The binder covered a surface of the DUF739 family protein from Actinomycetaceae that combined a helical face, its flanking loops and a proline-rich stretch much later in the chain. The binder was a nanobody of 112 residues, and it met this surface with both its CDR loops and its framework. All structures and outcomes described here were predicted by a model, and none was checked by experiment.

Target sequence: MTLCATVGHMETIGTGGFDNANTAIGSVLNQYLFECDITKTHFAQVLNANKSVLSRKLRGRVTWSATEIATAAAFLGLEPNDIMPTMQIDGGKVYWQPAPYKPGYARPRTDLLCPRKDSNLRPTA

Starting binder sequence: EVQLVESGGGLVQAGGSLRLSCVASGITVSTATLAWYRQPPGNERDWVATIRGDKTQYADSVKGRFTVSRDNAKNTLYLQMNSLEPEDTATYYCWDFENQIWGQGTLVTVSS

Predicted complex (target, then binder):
């Protein structure tokens, strides 16, 4: 059955997705970083990149390599499939549906990023 | 059903200001993770800002000029845009990360 509740008014919800797969990847990753209070500086170190390059990757201006995707997922306690987008074709146009962002799902290894006072542990005695 | 409706776009001169609104239904703005994106003419959508709870995050190109806020009583997300430049000309979209829904967008044109 056609959704006839609004036959003269069929348009109510916009279609989701992105024109660029790298933007879709960056959008989901940026949300997990934002949720978990992981700085771009620290995440760039995890990816062996500088902060400026990471910022551009998160916006989809620089590509994500397979190694970077795997490293990002592992660091966040996710699988690569949790950040990979799905290609969609609608009206002959390709767009990228981001992986679902799930609040509270990530299990990042933040204790490995910020243990400055623990880096010189000494035995008590 | 989840719906996002943007408004407040228009023509503005460089150096001017504009406030966009995104009215939400079917979600609670105070607990959602929402973002503003923009699509310049002939280009891909580009991230502008995100809000979740009390935390906000901005693209470098808009930091210090744009401010995201919300009015929980009106279930509405705002984007205050100051010191507008011609490069800010775009259709602005509201995005809900969890439900993956765009609004229909509102056009902002910044003339020099």
């Amino acid at each position: 059955m056609t959704l006839c509740a609004t036959v003269g008014h069929m348009e109510t919800i916009g279609t989701g997705g992105f024109d660029n797969a790298n933007t879709a990847i960056g959008s989901v990753l940026n949300q997990y970083l934002f949720e978990c209070d992981i700085t771009k500086t620290h995440f760039a170190q995890v990816l062996n990149a500088n902060k400026s390059v990471l910022s551009r990757k998160l916006r989809g201006r620089v590509t994500w390599s397979a190694t970077e995707i795997a490293t990002a997922a592992a660091f966040l306690g996710l699988e690569p499939n949790d950040i990979m987008p799905t290609m969609q074709i609608d009206g002959g146009k390709v767009y990228w549906q981001p992986a679902p962002y799930k609040p509270g799902y990530a299990r990042p290894r933040t204790d490995l990023l910020c243990p400055r006072k623990d880096s010189n542990l000494r035995p008590t005695a | 059903e989840v719906q996002l409706v943007e408004s407040g776009g228009g023509l503005v001169q460089a150096g001017g200001s504009l406030r966009l609104s995104c009215v939400a239904s079917g979600i609670t703005v105070s607990t959602a993770t929402l973002a503003w994106y923009r699509q310049p003419p002939g280009n891909e959508r580009d991230w502008v800002a995100t809000i979740r709870g009390d935390k906000t995050q901005y693209a470098d190109s808009v930091k210090g000029r744009f401010t995201v806020s919300r009015d929980n009583a009106k279930n509405t997300l705002y984007l205050q845009m100051n010191s507008l430049e011609p490069e800010d000309t775009a259709t602005y979209y509201c995005w809900d990360f969890e439900n993956q829904i765009w609004g229909q967008g509102t056009l902002v044109t910044v003339s020099s």

Residues were numbered sequentially along each chain, not by an antibody scheme. Each trial edited the reference, meaning the best design up to that point, and was compared with it. The starting binder was the first reference.

## Trial 1: R52V

The R52V variant, edited in CDR2, was set against the reference, and its predicted binding was inferior. Binder R52 had only grazed target F34, E35, Y101 and P103. The model could not place the variant reliably, so no contacts could be assigned to valine. Arginine's reach, or its positive charge near the acidic target E35, may have mattered more than those light contacts suggested. The edit was discarded.

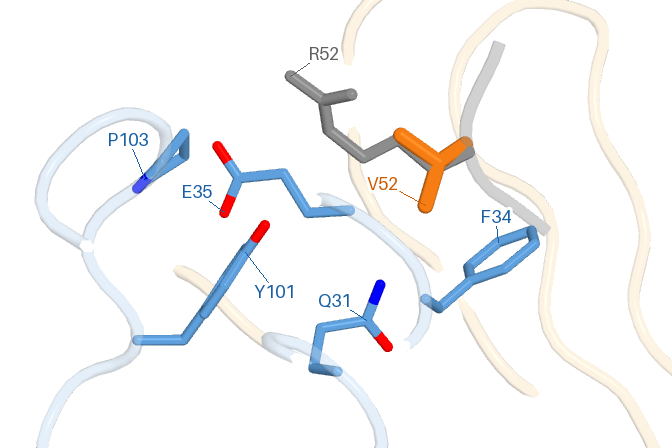
Close-up of R52V near target F34, E35, Y101 and P103, with the old side chain in gray, the new one in orange and target residues in blue. Here and below, any dashes link polar atoms that lie close in one sampled model; the description keeps to bonds found in a majority of the models.

## Trial 2: I51E

For I51E, also in CDR2, the model expected binding to fall. Binder I51 had made no persistent contact with the target, and the variant's binding mode was uncertain, so contacts did not explain the result. This position commonly faces the core of a nanobody, where a charged glutamate could have unsettled the loop. Isoleucine was retained.

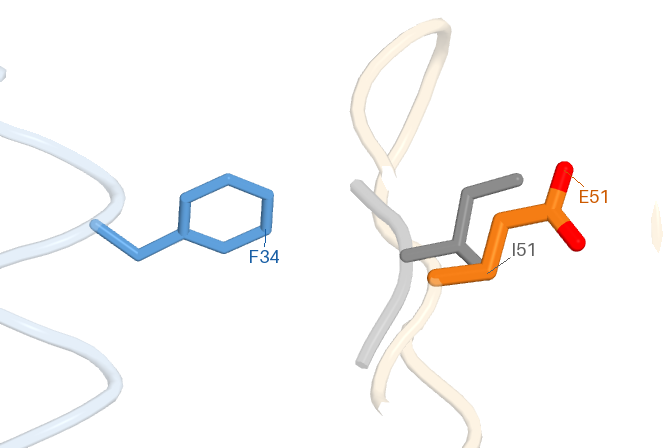
Close-up of I51E, with target F34 drawn.

## Trial 3: K55Y

Under K55Y, predicted binding was worse. Binder K55, in CDR2, had lain against target F34, hydrogen-bonded to the backbone of E35 and formed a salt bridge with D37. Lysine suited this site because its aliphatic stem could cover an aromatic ring while its charged tip reached nearby oxygen atoms. Tyrosine could not supply the salt bridge, a plausible reason why the variant had no well-defined pose. It was not carried forward.

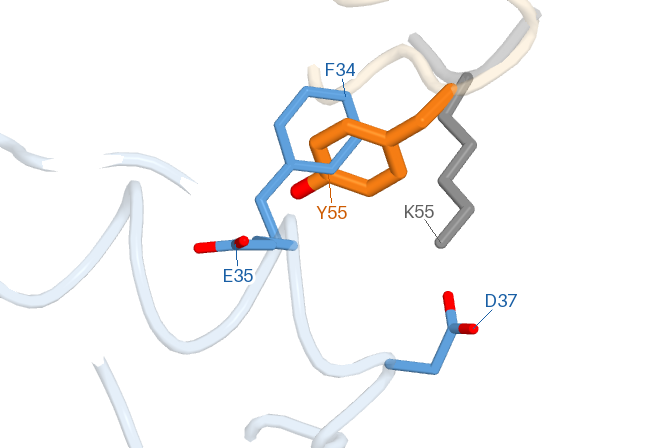
Close-up of K55Y near target F34, E35 and D37, with the variant laid onto the reference pose.

## Trial 4: F97I

Predicted affinity went down for F97I, an edit in CDR3. Binder F97 had packed against target S27 and Q31 on the helix and Y101 in the proline-rich stretch, linking two parts of the surface. No dependable complex was obtained with isoleucine. As both side chains are hydrophobic, the site probably called for the breadth and flatness of a ring. The reference was unchanged.

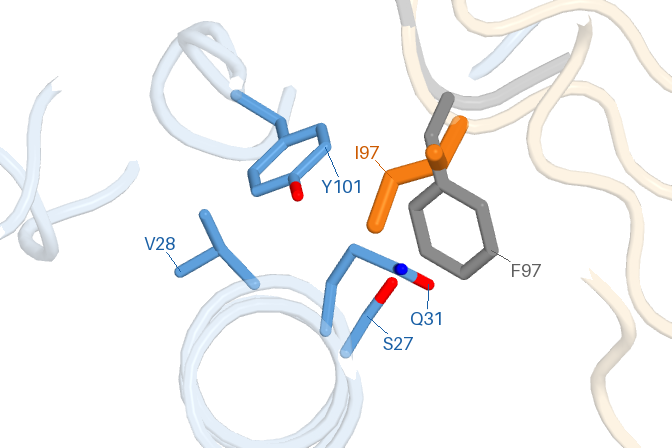
Close-up of F97I beside target S27, V28, Q31 and Y101.

## Trial 5: Q57L

Set against the reference, the CDR2 variant Q57L was predicted to be far inferior in binding. Binder Q57 had hydrogen-bonded to target N30 and rested against F34. Leucine could not form that bond, and it brought a bulky, branched, nonpolar group to a partly polar site. A poor fit of that group was a possible cause, although the variant's position on the target was too uncertain to show it. The edit was dropped.

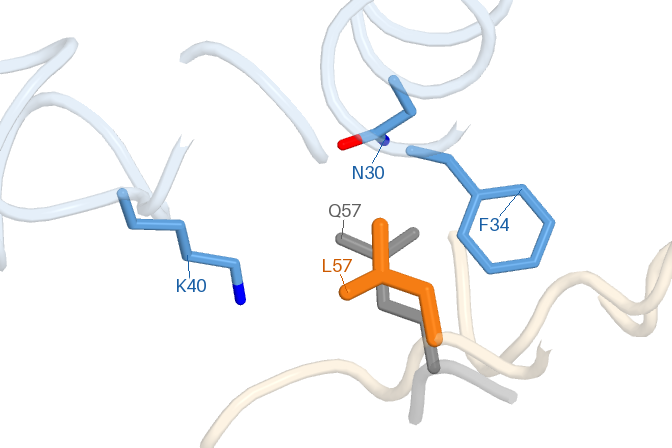
Close-up of Q57L near target N30, F34 and K40.

## Trial 6: W95Q

For W95Q, in CDR3, the model expected binding to fall sharply. Binder W95 had packed on target G16 and P98. Glycine leaves its backbone exposed and proline presents a nonpolar ring, so both make good partners for a flat indole. The smaller, polar glutamine presumably could not cover them, and the model found no convincing arrangement of the two proteins. Tryptophan stayed.

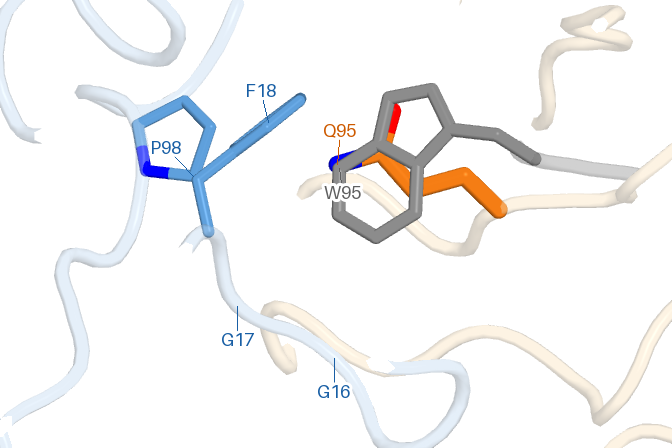
Close-up of W95Q near target G16, G17, F18 and P98.

## Trial 7: W95N

Under W95N, modelled binding was again much worse. Asparagine offered the same amide as glutamine on a shorter stem, with still less surface to replace the tryptophan's packing on target G16 and P98. This variant also lacked a trustworthy pose and was discarded. The two results suggested that an amide was a poor substitute for broad nonpolar contact here.

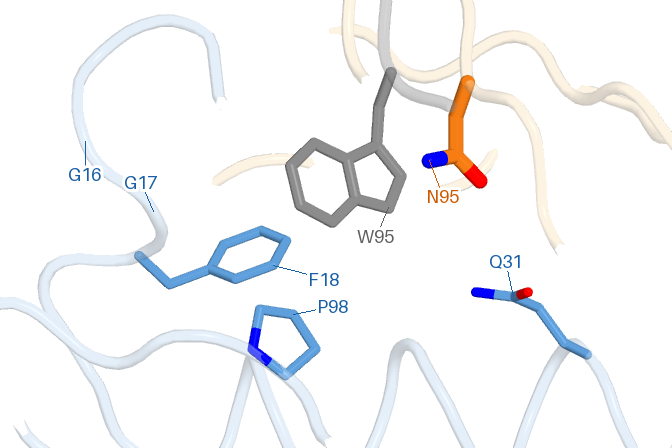
Close-up of W95N near target G16, F18, Q31 and P98.

## Trial 8: Q100M

Predicted affinity for the CDR3 variant Q100M went down. Binder Q100 had hydrogen-bonded to target Q97 and to the backbone of P98 and A99. Methionine packed against target P98 and P100 but made none of those bonds. Nonpolar contact with the prolines apparently did not compensate for leaving these polar groups without a partner. The edit was not kept.

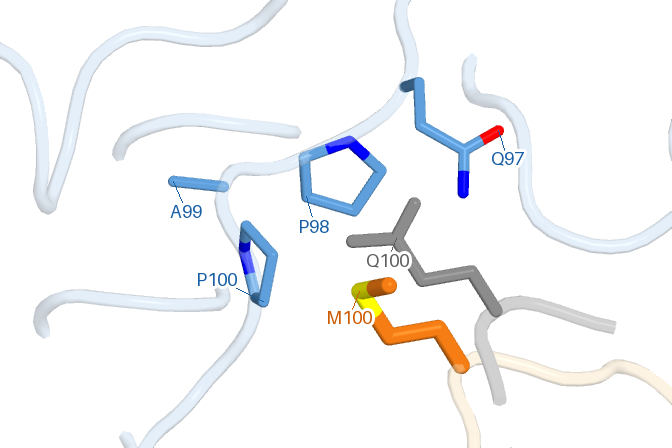
Close-up of Q100M alongside target Q97, P98, A99 and P100.

## Trial 9: T50L

The T50L variant, edited in CDR2, was computed to bind less well than the reference. Binder T50 had sat against target F34. Leucine might ordinarily suit an aromatic neighbor, but here it left the complex poorly defined. The space beside F34 may have been too tight for a longer side chain, or threonine's hydroxyl may have contributed. Threonine was retained.

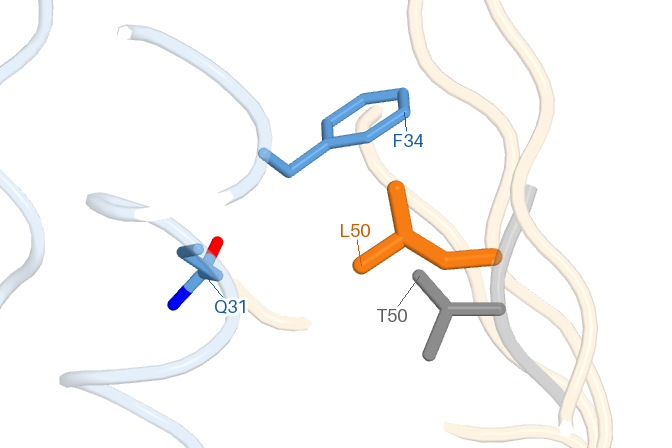
Close-up of T50L next to target Q31 and F34.

## Trial 10: F97D

For F97D, the model expected a large fall in binding. The edit replaced the binder ring that had packed on target S27, Q31 and Y101 with a short carboxylate, and the variant could not be positioned with confidence. The decline exceeded that for isoleucine, consistent with a cost for burying a charge on top of losing the ring. The reference stood.

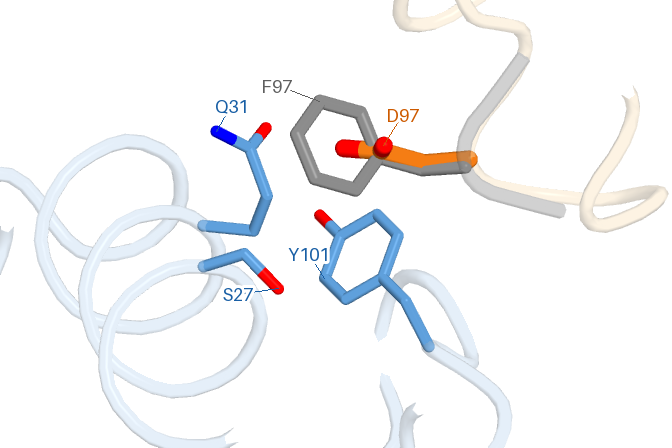
Close-up of F97D near target S27, Q31 and Y101, with the variant laid onto the reference pose.

## Trial 11: I51L

Under I51L, predicted binding was better. Neither isoleucine nor leucine at this CDR2 position touched the target consistently. The only new interaction brought binder E44 close to target D19, a pairing of like charges that would not be expected to help. Contacts therefore did not account for the gain, although leucine may have supported CDR2 more favorably from within, where glutamate had seemed unsuitable. The I51L variant became the reference.

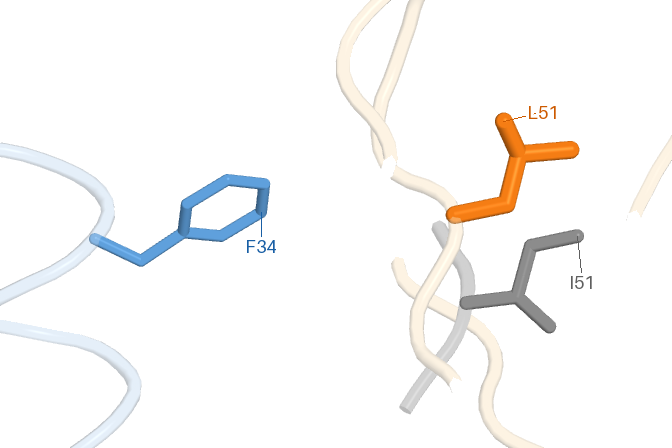
Close-up of I51L, with target F34 drawn.

## Trial 12: T50R and K55R

Predicted affinity went down steeply when T50R and K55R were made together in CDR2. In the reference, binder T50 and K55 had both packed on target F34, and K55 had also hydrogen-bonded to its backbone and paired with D37. No reliable pose emerged for the variant. Arginine preserved the charge at position 55, but two bulky guanidinium groups may have crowded F34. The loss could not be assigned to either edit, and both were discarded.

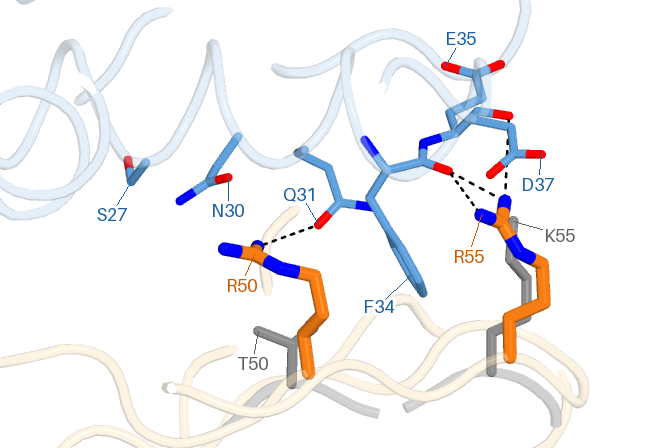
Close-up of T50R and K55R near target N30, Q31, F34, E35 and D37.

## Trial 13: Q100R

The Q100R variant was compared with the reference, and its predicted binding was superior. In that reference, binder Q100 had packed on target Q97 and P98 and hydrogen-bonded to Q97 and the P98 backbone. Arginine preserved all of this and extended the packing to target P100. Elsewhere, binder E44 no longer lay close to the like charge of target D19.

Methionine had also reached P100, but without hydrogen bonds. Arginine probably suited the site because it combined a long stem for the prolines with a tip that donates hydrogen bonds. The new reference carried I51L and Q100R.

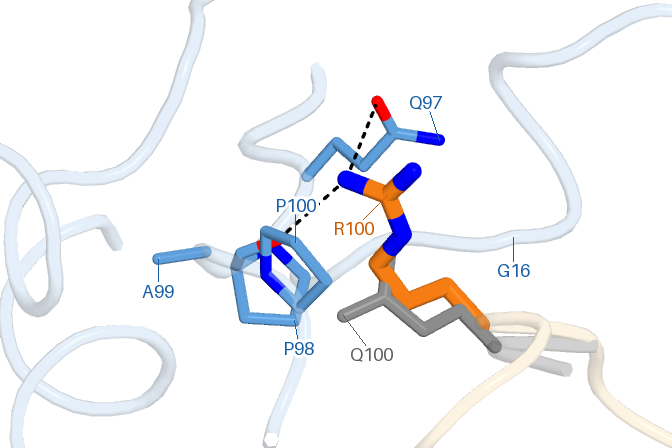
Close-up of Q100R alongside target Q97, P98, A99 and P100.

## Trial 14: T50S and R52T

For T50S combined with R52T, the model expected binding to fall substantially. In the reference, binder T50 had hydrogen-bonded to target Q31 and packed on Q31 and F34, while binder R52 had lain against target E35 and Y101. Serine kept a hydroxyl but lacked the methyl group, and threonine had neither the reach nor the charge of arginine. Thinner CDR2 packing was a likely cause, but the pose was unresolved and the edits were not tested separately. Neither was kept.

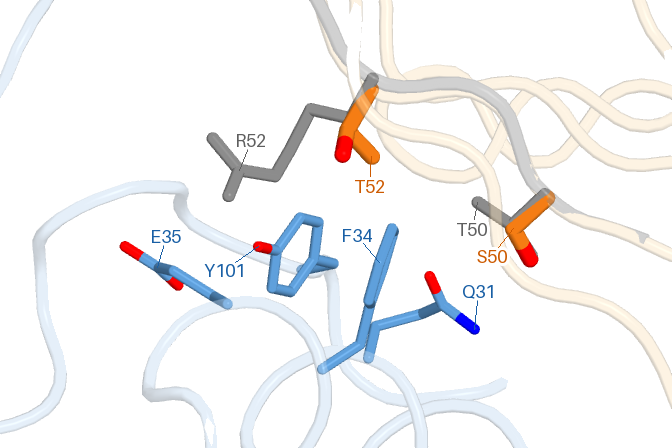
Close-up of T50S and R52T near target Q31, F34, E35 and Y101, with the variant laid onto the reference pose.

## Trial 15: T33S and Q57A

Under T33S in CDR1 together with Q57A in CDR2, predicted binding was better. Binder S33 packed on target Y101, as threonine had. Binder A57 kept the contact with target F34 but gave up the hydrogen bond to N30. Meanwhile, binder R52 left target E35 and gained contact with F34 and P103.

The smaller side chains may have let the loops settle differently on the target, though neither edit could be credited alone. The bond to N30 appeared dispensable in this setting, which suggested that the decline under Q57L had owed more to leucine's shape than to the missing bond. Both edits joined I51L and Q100R in the reference.

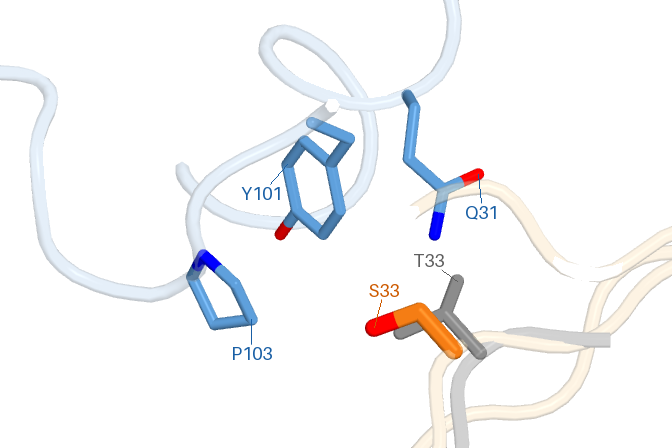
Close-up of T33S near target Q31, Y101 and P103.

## Trial 16: W95M

Predicted affinity for the W95M variant went down. Binder W95 had covered target G16, F18 and P98, whereas methionine reached only P98. The wider interface also shifted. Binder R45 and W102 gained packing on target F18 and G17, respectively, and binder R100 exchanged its hydrogen bond to target Q97 for one to T86. Binder D46 lost its salt bridge with target R59, and binder R52 lost contact with target P103.

Unlike the amides tried earlier, methionine still allowed a defined complex. Nonpolar character thus seemed helpful, but a flexible chain apparently could not span the site as the indole did. The edit was dropped.

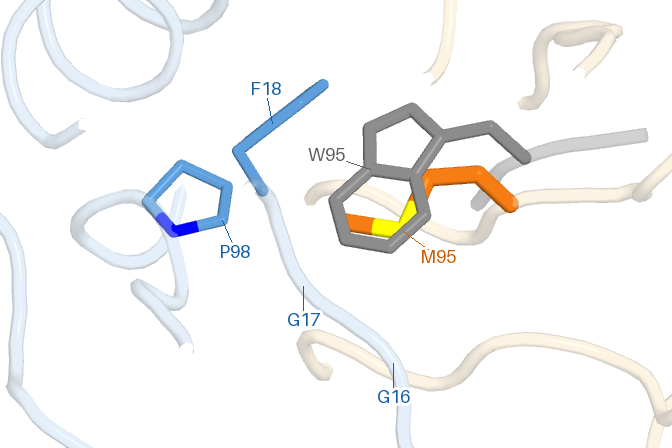
Close-up of W95M near target G16, G17, F18 and P98.

## Trial 17: T50V and F97L

The variant carrying T50V and F97L was predicted to bind far less well than the reference. Binder T50 had packed on target F34. Binder F97 had packed on target S27, Q31 and Y101, with a main-chain hydrogen bond to the Y101 backbone. Valine kept threonine's shape without its hydroxyl, and leucine removed the aromatic ring. The model did not settle on a pose, and the two effects could not be separated, although the result agreed with the earlier losses on replacing F97. Both edits were discarded.

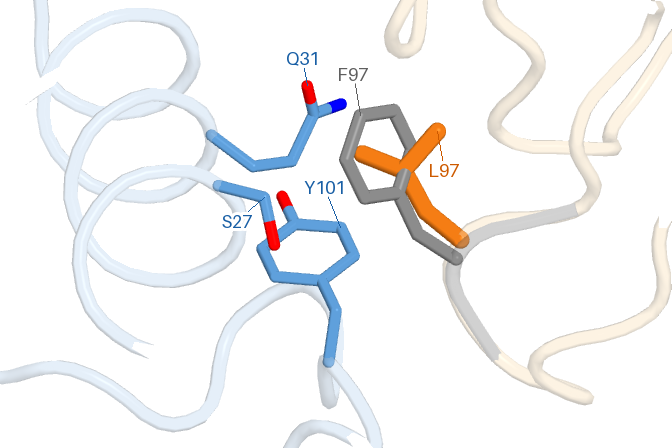
Close-up of F97L near target S27, Q31 and Y101, with the variant laid onto the reference pose.

## Resulting design and target preferences

The best design overall was the trial 15 variant, which carried T33S, I51L, Q57A and Q100R. Its interface was modelled with confidence, and its predicted binding was far better than that of the starting binder.

Final binder sequence: EVQLVESGGGLVQAGGSLRLSCVASGITVSTASLAWYRQPPGNERDWVATLRGDKTAYADSVKGRFTVSRDNAKNTLYLQMNSLEPEDTATYYCWDFENRIWGQGTLVTVSS

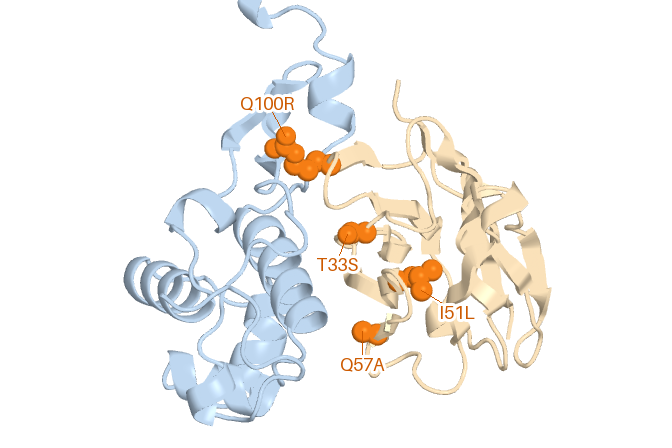
The whole final complex, with the target in pale blue, the binder in pale orange and the side chains that differ from the start as orange spheres.

The predictions favored large aromatic side chains in CDR3: tryptophan at binder position 95, over target G16, F18 and P98, and phenylalanine at 97, against target S27, Q31 and Y101. At binder position 100 they favored arginine, which could both pack along the target's prolines and hydrogen-bond to target Q97 and the P98 backbone.

Around target F34, the preferred binder residues were a compact threonine at 50, a long arginine at 52 and a lysine at 55 that paired with target D37. Leucine was preferred at 51, away from direct contact, and the small S33 and A57 were favored as a pair.

The framework supplied further contacts that no edit tested. Binder Y37 and W102 packed on target F18, and the acidic binder E44 and D46 formed salt bridges with target R61 and R59, respectively.

The predictions argued against replacing the aromatic ring at binder position 95 or 97, especially with a small polar or charged group. They also disfavored leucine at 50 or 57, glutamate at 51, a short side chain at 52, tyrosine at 55, and trading the hydrogen bonds at 100 for nonpolar contact alone.